# Redesigning a minibinder against a cupredoxin domain

The most distinctive residue of this site is a histidine on a target loop, directly after an isoleucine and a proline. The target is Cupredoxin domain-containing protein, and cupredoxins are best known as small copper-carrying electron-transfer proteins. Around the histidine, the site mixes nonpolar patches with glutamates, an arginine and exposed backbone, so a binder has to satisfy quite different neighbours at once.

Target sequence: MTTARRYEPATVTIDKGDTVTFSNDSEEPHSVTAYEGRVPPGARYFSTGDFPSEEQARDNVTGGLVQKGDTFEVTLTKPGVYEYFCIPHESQGMKGQIVVEG

The binder is an 88-residue minibinder that meets the target with two helices and a short loop.

Starting design: SLSEAEQRRLHAEMMEFLRVEIDKAAVEVDAVLAAKKAAKDSKEVRRTIRRIKKGLRLLLQQLEAEGRDSAAHRRNYARIDELLRRLQ

Predicted complex (target, then binder):
């Protein structure tokens, strides 16, 4: 088990309407899944695999895994804090957040 | 670095996570092979097989990233290998 299982940076701050690009530079598959209860009210849910809910993302883990060289983009318009995690590596603390200002 | 006890706990949690995901894949393998038997050479069946194989290879990749040998690790590996073989 290594520190390679983390988002870098773990916190990113953007203006509303900006796009965050996640890229997997590691040899392990990862996911980016928002905690459904930890996004701003009225914000659109996001996950790799484009699942509409945390429950569905957890039900189809392999459908949301991205490999080395893959990217995932998310554009956020509601100000606030969006907390997210990697489903396979959640227990190891692979979590991050996006802070949207505006 | 993590203590040995923490490493064992995290390994066990990953093995259980993978066991659950492999169980889901096994259900899909059974279903797609039944569909293949019924509808020989269907584009939909071939597409489903490719999707299931991709998922299994991702689970294998995650399993191989674990550096600890265990009975659970060996069981998960054997199950993935068997499922991939059935989809050949």
């Amino acid at each position: 088990m290594t520190t390679a299982r983390r988002y870098e940076p773990a916190t990113v701050t953007i203006d509303k309407g900006d796009t965050v690009t996640f890229s997997n530079d590691s040899e392990e598959p990862h996911s980016v899944t928002a905690y459904e209860g930890r996004v701003p009210p009225g914000a659109r849910y996001f996950s790799t695999g484009d699942f509409p809910s945390e429950e569905q993302a957890r039900d189809n883990v392999t459908g949301g895994l991205v490999q080395k060289g893959d990217t995932f983009e998310v554009t956020l318009t509601k100000p606030g804090v969006y907390e997210y995690f990697c489903i396979p590596h959640e227990s190891q603390g692979m979590k991050g957040q996006i802070v949207v200002e505006g | 670095s993590l203590s040995e006890a923490e490493q064992r706990r995290l390994h066990a949690e990953m093995m259980e996570f993978l066991r659950v995901e492999i169980d889901k894949a096994a259900v899909e393998v059974d279903a797609v092979l039944a569909a293949k038997k019924a509808a020989k050479d269907s584009k939909e069946v071939r597409r489903t097989i490719r999707r299931i194989k991709k998922g299994l290879r991702l689970l294998l990749q995650q399993l191989e990233a674990e550096g600890r040998d265990s009975a659970a690790h060996r069981r998960n590996y054997a199950r993935i290998d068997e499922l991939l073989r059935r989809l050949q």

The histidine is the target's His89, and its nonpolar neighbours are Ile87 and Pro88. In the starting design, the binder's helix 1 places Phe17 against Val61, Ile87 and Pro88 of the target, and Lys24 hydrogen-bonds to the backbone of Arg58 and Asp59. From helix 2, Leu58 covers Pro29, Leu65 and Gln67, while Gln62 hydrogen-bonds to Glu28 and His89. In the loop that follows, Glu66 forms a salt bridge with Arg5.

All structures and binding effects described here are computed, not measured, and whether any of these designs really binds is unknown. Each round changes the template, meaning the best-ranked design so far, and is compared with it.

## 1. L10N, E13D and G67P

The starting design is the first template. On helix 1, Leu10 lies against the target's Gln92 and Glu13 hydrogen-bonds to Ser91. Gly67, in the loop after helix 2, has no steady contact with the target.

Predicted binding is improved, and all three mutations are carried into the template. Asn10 still rests on Gln92, while Asp13 makes only slight contact with Ser91. Elsewhere, Met14 now reaches Pro88 and Gln62 also touches Pro29, although Glu66 comes close to the like-charged Glu28. Asparagine may suit the polar Gln92 better than leucine does, but the round cannot separate the three effects.

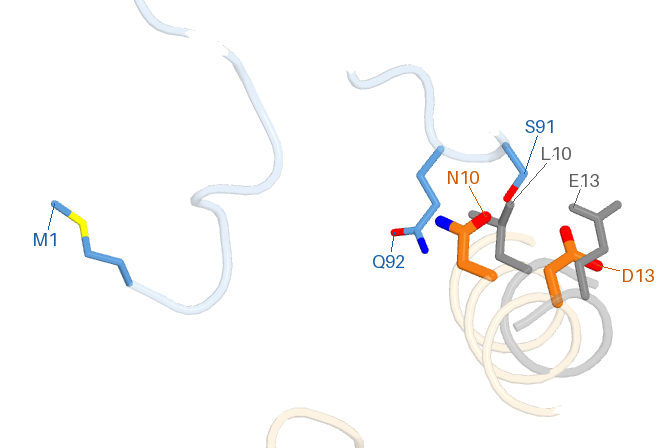
Close-up of L10N and E13D near the target's Met1, Ser91 and Gln92, with the old side chains in gray, the new ones in orange and the target residues in blue. The close-ups each come from a single predicted structure, whose polar contacts are dashed; the description keeps to bonds found in a majority of the models.

## 2. M14L and A65K

Met14 on helix 1 sits against Pro88 of the target. Ala65, near the end of helix 2, lies against Glu28.

This pair ranks much worse than the template, which stays unchanged. Leu14 has only faint contact with Arg5, Pro88 and Gln92. Lys65 lies along Glu27 and Glu28, a pairing of opposite charges that should be favourable, so the contacts do not explain so large a drop.

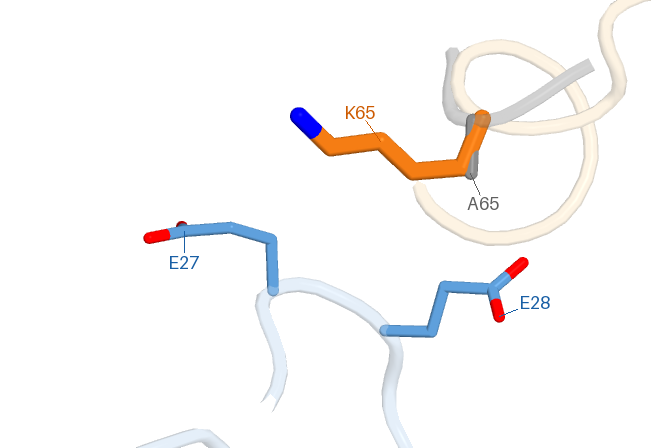
Close-up of A65K beside the target's Glu27 and Glu28.

## 3. F17V and Q62N

Phe17 fills the nonpolar area formed by the target's Val61, Ile87 and Pro88. Gln62 on helix 2 hydrogen-bonds to Glu28 and His89 and touches Pro29.

Together the mutations are expected to hurt binding badly, and the template stands. The model no longer places the binder with confidence, so no new contacts can be read. Valine is smaller than phenylalanine and has no ring, which probably leaves the nonpolar area poorly filled; the share due to Asn62 is unknown.

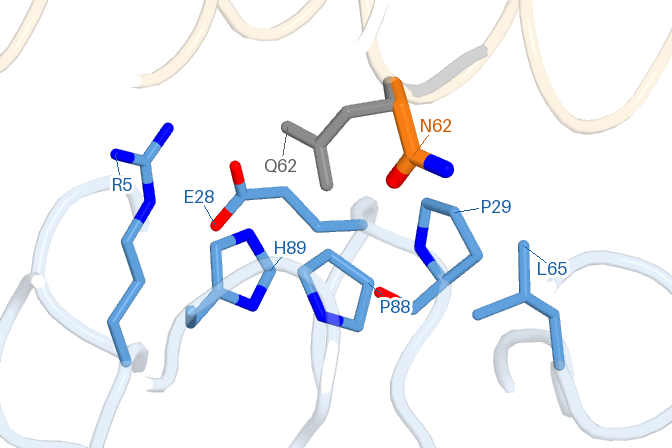
Close-up of Q62N, laid onto the earlier design's pose, with the target's Arg5, Glu28, Pro29, Leu65, Pro88 and His89.

## 4. L58W and Q61W

Both residues are on helix 2. In the template, Leu58 covers Leu65 and Gln67 of the target, while Gln61 hydrogen-bonds to Gln67 and to the backbone of Glu27 and also touches Pro29.

The modelled interaction gets far weaker, and neither tryptophan is kept. There is no reliable placement from which to read their contacts. Tryptophan is much bulkier than leucine or glutamine, so crowding is a plausible cause, though the round does not show which position suffers more.

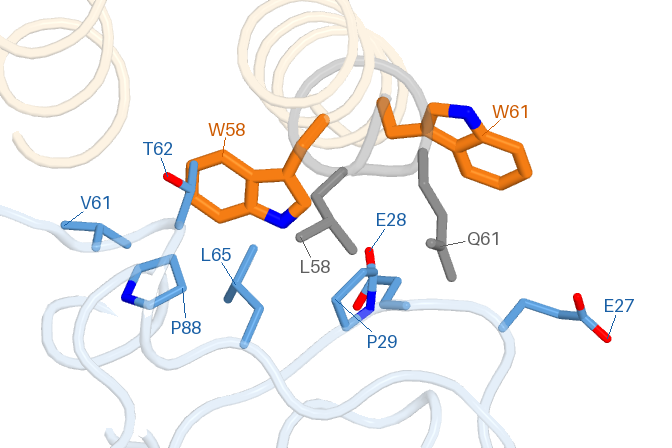
Close-up of L58W and Q61W with the target's Glu27, Glu28, Pro29, Val61, Thr62, Leu65 and Pro88.

## 5. S1D and Q62F

Ser1, at the start of the binder, has no steady target contact. Gln62 has its hydrogen bonds to Glu28 and His89 and its contact with Pro29.

Predicted binding is essentially unchanged, and the template is retained. Phe62 spreads over Pro29, Leu65, Pro88 and His89, and Asp13 gains a hydrogen bond to Ser91. In exchange, Met14 leaves Pro88, Phe17 leaves Ile87 and Gln61 loses its bond to the Glu27 backbone. The new nonpolar contact may roughly offset what is lost.

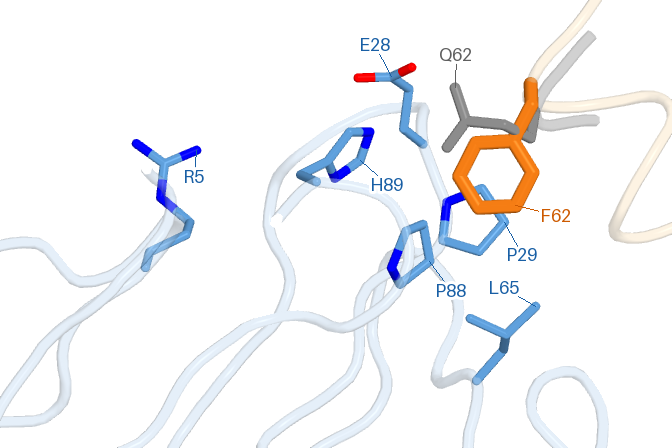
Close-up of Q62F with the target's Arg5, Glu28, Pro29, Leu65, Pro88 and His89.

## 6. M14H and Q61M

Met14 touches Pro88. Gln61 hydrogen-bonds to Gln67 and the Glu27 backbone, and lies against Pro29.

The variant ranks worse, so the template does not move. His14 turns up against the target's His89, and Met61 keeps only the contact with Pro29. Next to it, Gln62 exchanges its bonds to Glu28 and His89 for one to the backbone of Pro29. Histidine is more polar than methionine and may be less at home near Pro88, but Q61M could also contribute.

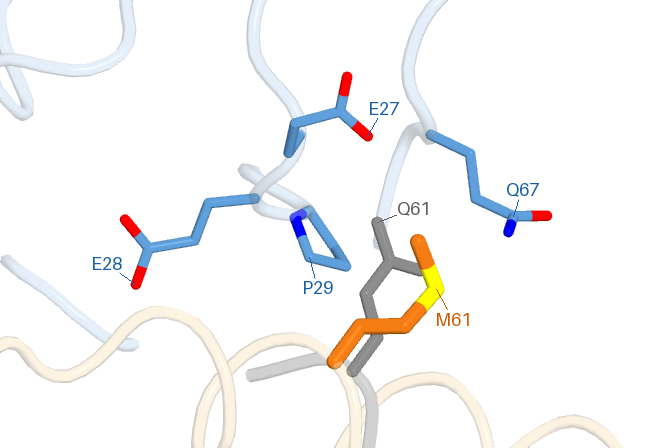
Close-up of Q61M with the target's Glu27, Glu28, Pro29 and Gln67.

## 7. A65V and E66I

Ala65 lies against the target's Glu28. Glu66 forms a salt bridge with Arg5, although it also sits near the like-charged Glu28.

A large loss is predicted, and both mutations are dropped. The model gives no trustworthy arrangement of the new side chains. Isoleucine has no charge with which to pair with Arg5, a likely part of the cost, but A65V came along with it and cannot be cleared.

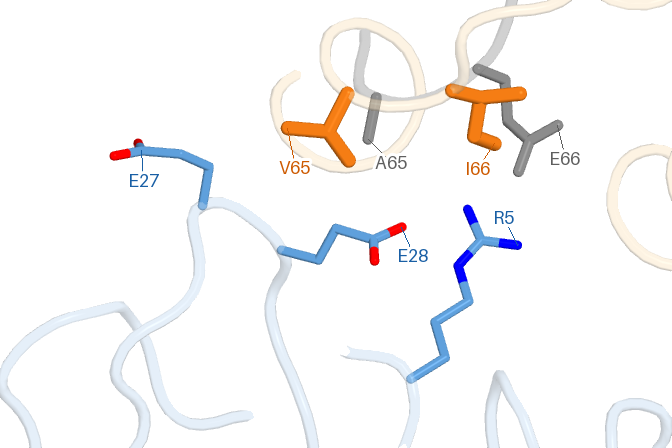
Close-up of A65V and E66I, laid onto the earlier design's pose, with the target's Arg5, Glu27 and Glu28.

## 8. M14Y, F17L and L58S

This round touches both helices. Met14 meets Pro88, Phe17 meets Val61, Ile87 and Pro88, and Leu58 covers Leu65 and Gln67.

Predicted binding is sharply reduced, and the template remains as it was. With the binder's placement uncertain, the fate of each contact is unknown. Serine is small and polar, so it probably makes a poor replacement for leucine beside Leu65. The other two mutations may be just as costly.

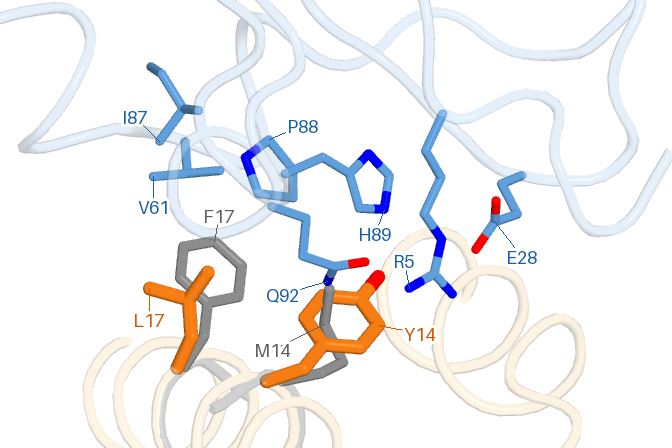
Close-up of M14Y and F17L, laid onto the earlier design's pose, with the target's Arg5, Glu28, Val61, Ile87, Pro88, His89 and Gln92.

## 9. D13Y and Q61N

Asp13 makes slight contact with Ser91 of the target. Gln61 touches Pro29 and hydrogen-bonds to Gln67 and the backbone of Glu27.

The change is expected to hurt, and the template is kept. Despite its size, Tyr13 has no firmer hold on Ser91 than aspartate had. Asn61 stays on Pro29 without the hydrogen bonds, and Gln62 shifts from Glu28 to the backbone of Pro29 while also touching Pro88. These contacts do not settle which mutation is responsible.

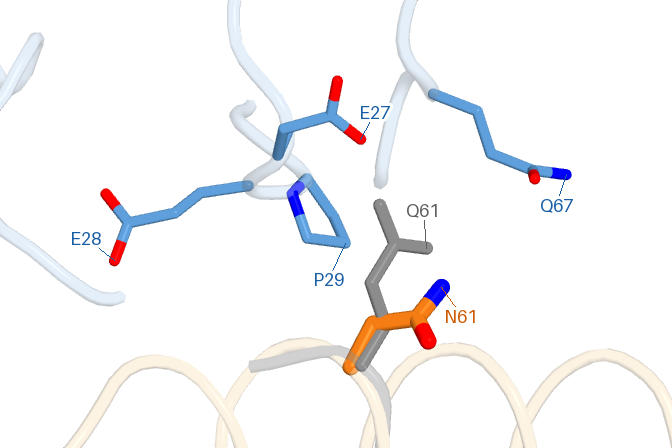
Close-up of Q61N with the target's Glu27, Glu28, Pro29 and Gln67.

## 10. F17L, L58I and E66N

Phe17 covers Val61, Ile87 and Pro88, Leu58 covers Leu65 and Gln67, and Glu66 pairs with Arg5.

The combination ranks far below the template and is not adopted. Its predicted placement is too uncertain to describe contacts. Leucine is nonpolar like phenylalanine but smaller and without the ring, so it may fill the area around Pro88 less well. L58I and E66N are equally open to blame.

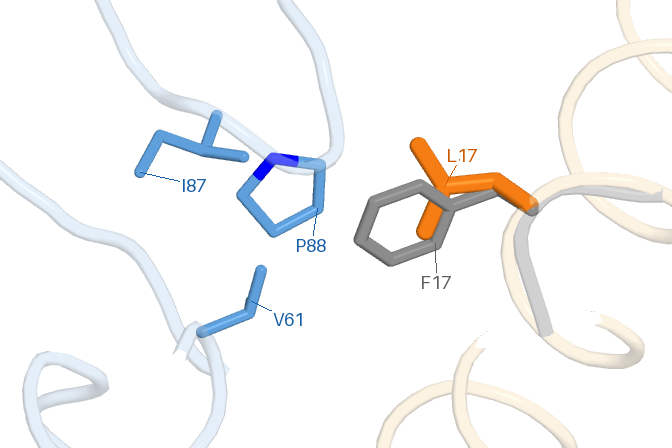
Close-up of F17L, laid onto the earlier design's pose, with the target's Val61, Ile87 and Pro88.

## 11. A5E and Q61A

Ala5, early in helix 1, has no steady contact with the target. Gln61 has its hydrogen bonds to Gln67 and the Glu27 backbone, plus its contact with Pro29.

In the prediction, this variant and the template come out about level, so the template stays. Glu5 finds no steady partner, Ala61 only grazes Pro29, and Met14 moves off Pro88. Perhaps the hydrogen bonds of Gln61 add little, unless A5E hides a cost.

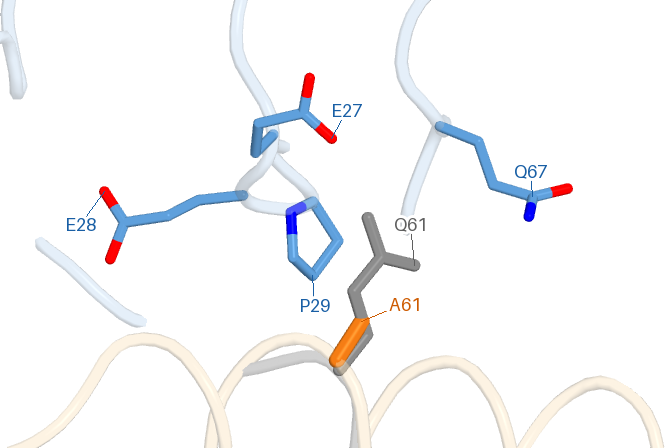
Close-up of Q61A with the target's Glu27, Glu28, Pro29 and Gln67.

## 12. K24I and A65M

Lys24, toward the far end of the helix 1 contact, hydrogen-bonds to the backbone of Arg58. Ala65 rests against Glu28.

The modelled interaction becomes much weaker, and the template is unaltered. No confident arrangement emerges. Isoleucine's side chain cannot form a hydrogen bond, so the link to Arg58 is presumably gone; the larger Met65 may add a separate penalty.

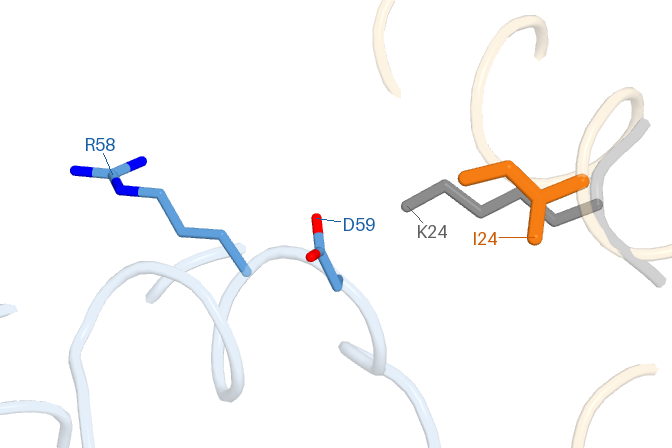
Close-up of K24I with the target's Arg58 and Asp59.

## 13. F17V and Q61I

F17V returns with a different partner. Phe17 lies on Val61, Ile87 and Pro88, and Gln61 touches Pro29 and bonds to Gln67 and the Glu27 backbone.

Once more the predicted loss is large, and nothing is carried forward. The binder's position cannot be assigned with confidence. Valine's smaller side chain again offers a reasonable explanation, but Q61I prevents a clean reading.

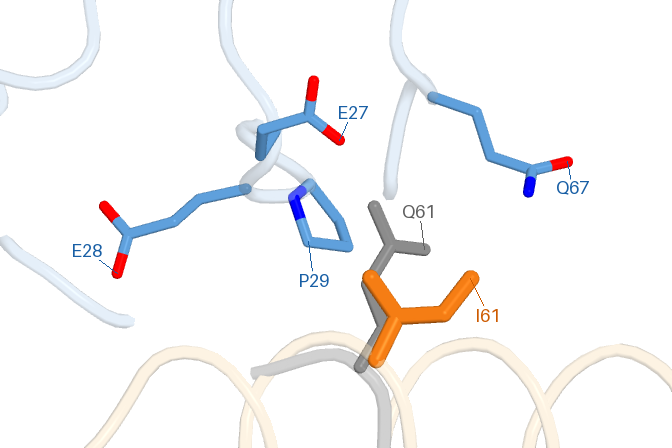
Close-up of Q61I with the target's Glu27, Glu28, Pro29 and Gln67.

## 14. E21A, L58I and E66D

Glu21 on helix 1 lies against Val61 of the target. Leu58 covers Leu65 and Gln67, and Glu66 has its salt bridge to Arg5.

This trio ranks much worse, leaving the template in place. The contacts are lost to an uncertain prediction. Aspartate keeps the negative charge but is shorter than glutamate, so it may reach Arg5 less well. How much E21A and L58I add is not known.

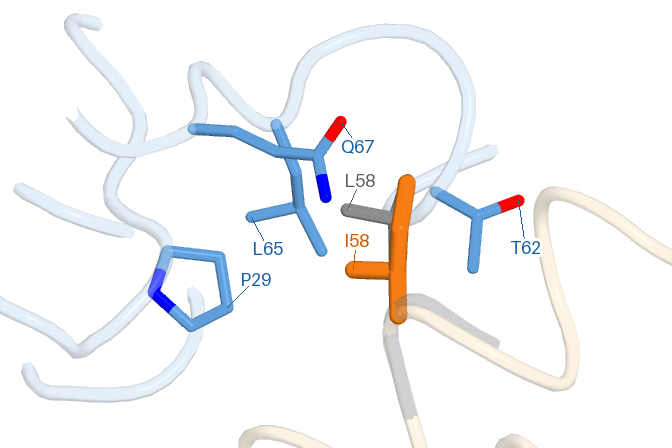
Close-up of L58I with the target's Pro29, Thr62, Leu65 and Gln67.

## 15. K24R and Q62D

Lys24 hydrogen-bonds to the backbone of Arg58. Gln62 bonds to Glu28 and His89 and touches Pro29.

Binding is predicted to suffer heavily, and the template holds. The model does not commit to a placement. Asp62 would put a negative charge near Glu28, where repulsion is likely. K24R keeps the positive charge, yet its own effect remains hidden.

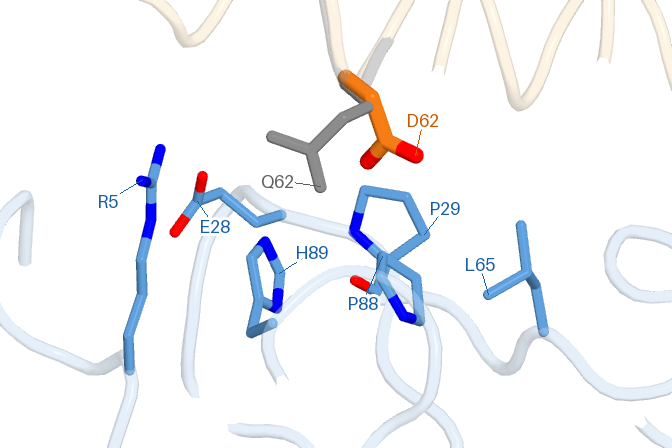
Close-up of Q62D, laid onto the earlier design's pose, with the target's Arg5, Glu28, Pro29, Leu65, Pro88 and His89.

## 16. N10L, E21Q and L58A

N10L restores the starting residue at a position that lies on Gln92. Glu21 touches Val61, and Leu58 covers Leu65 and Gln67.

The template ranks far better than this variant and is kept. All three new side chains still touch the same target residues, but Met14 leaves Pro88, Lys24 loses its bond to the Arg58 backbone and Gln61 loses its bond to Gln67. Alanine is much smaller than leucine and probably covers less nonpolar surface at position 58, though the effects are not separated.

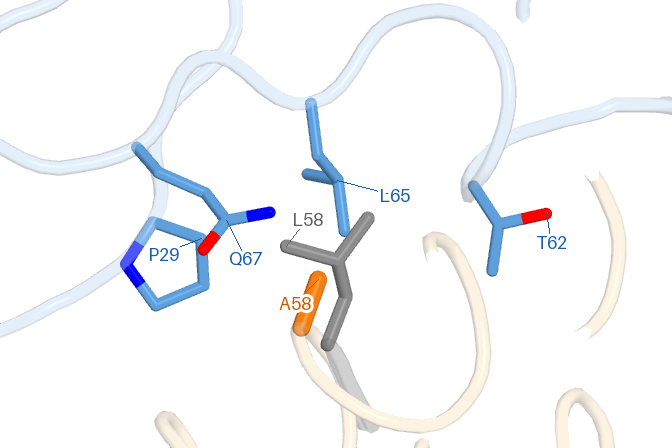
Close-up of L58A with the target's Pro29, Thr62, Leu65 and Gln67.

## 17. A31R and Q62L

Ala31 on helix 1 has no steady target contact. Gln62 hydrogen-bonds to Glu28 and His89 and lies on Pro29.

Predicted binding is improved, and both mutations enter the template. Leu62 rests on Pro29 and Pro88, Leu58 regains Pro29, and Glu66 is no longer close to Glu28. Arg31 still makes no steady contact. Leucine's nonpolar side chain likely suits the two prolines, but A31R may also contribute.

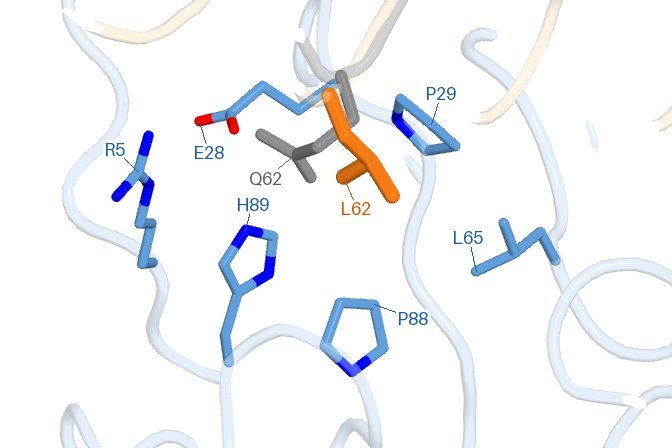
Close-up of Q62L with the target's Arg5, Glu28, Pro29, Leu65, Pro88 and His89.

## 18. F17E, K24R and L58F

In the new template, Phe17 covers Val61, Ile87 and Pro88, Lys24 bonds to the backbone of Arg58 and Asp59, and Leu58 covers Pro29, Leu65 and Gln67.

The mutations are together expected to hurt binding greatly, and the template is unchanged. No dependable contacts can be described. Glutamate would bring a charge into a nonpolar area, a probable problem, while K24R and L58F remain untested alone.

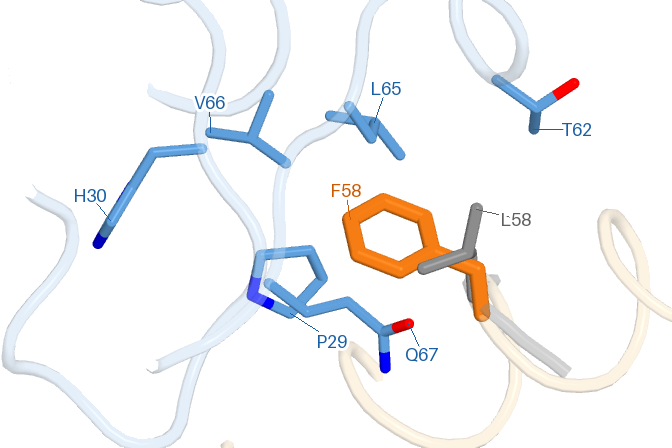
Close-up of L58F, laid onto the earlier design's pose, with the target's Pro29, His30, Thr62, Leu65, Val66 and Gln67.

## 19. K24L and L62N

Lys24 bonds to the backbone of Arg58 and Asp59. Leu62 lies on Pro29 and Pro88.

Predicted binding falls steeply, and neither mutation is kept. The binder's placement is again unresolved. Leucine's side chain cannot replace the hydrogen bonds of Lys24, which probably matters; L62N may add to the damage by putting a polar group beside the prolines.

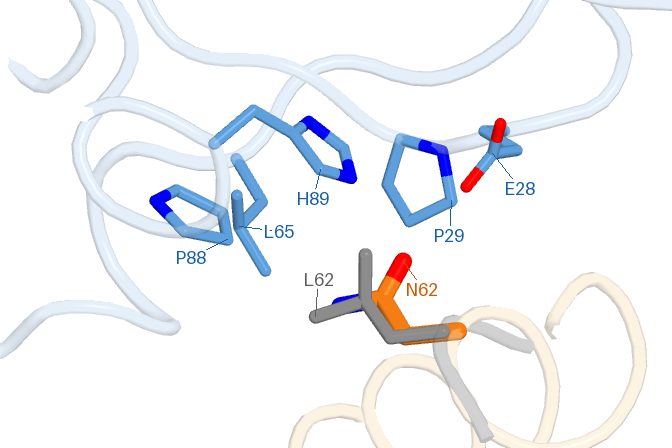
Close-up of L62N, laid onto the earlier design's pose, with the target's Glu28, Pro29, Leu65, Pro88 and His89.

## The final design

The best-ranked design is the template from round 17. It carries L10N, E13D, A31R, Q62L and G67P, and its predicted binding is far better than that of the starting design.

Final design: SLSEAEQRRNHADMMEFLRVEIDKAAVEVDRVLAAKKAAKDSKEVRRTIRRIKKGLRLLLQLLEAEPRDSAAHRRNYARIDELLRRLQ

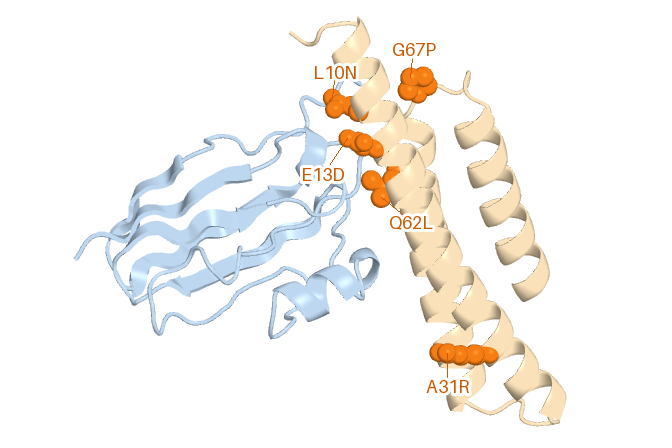
The whole final complex, with the target in pale blue, the binder in pale orange and the side chains that differ from the start as orange spheres.

## What this target wants from a binder

The predictions favor a nonpolar centre held in place by polar contacts at its edges. At position 17 they favor phenylalanine against Val61, Ile87 and Pro88: valine, leucine and glutamate all appear only in variants that rank far worse. Leucine at 58, facing Pro29, Leu65 and Gln67, shows the same pattern against smaller, larger and differently shaped replacements. Neither position was changed alone, so these are strong hints, not isolated effects.

Position 62 favors a nonpolar side chain near Pro29 and Pro88. Leucine appears in the improved design and phenylalanine in one that ranks level, while asparagine and aspartate appear only in large losses. Position 61 tolerates alanine in one pairing, but methionine and asparagine accompany losses, and tryptophan and isoleucine larger ones. Methionine at 14 is the safer choice near Pro88, since leucine, histidine and tyrosine all come with worse rankings.

At the edges, the predictions favor lysine at 24, bonded to the backbone of Arg58 and Asp59, and glutamate at 66, paired with Arg5. Even the charge-keeping changes K24R and E66D appear only in much worse variants, though always with other mutations. Alanine at 65 is best left small beside Glu28, and glutamate at 21 best left against Val61, with the same caution. Asparagine at 10 and aspartate at 13 belong to the improved design, but their separate value is unknown.

The changes to avoid, then, are a smaller or charged residue at 17, any of the tried replacements for Leu58, a short polar or acidic residue at 62, and the loss of the polar anchors at 24 and 66.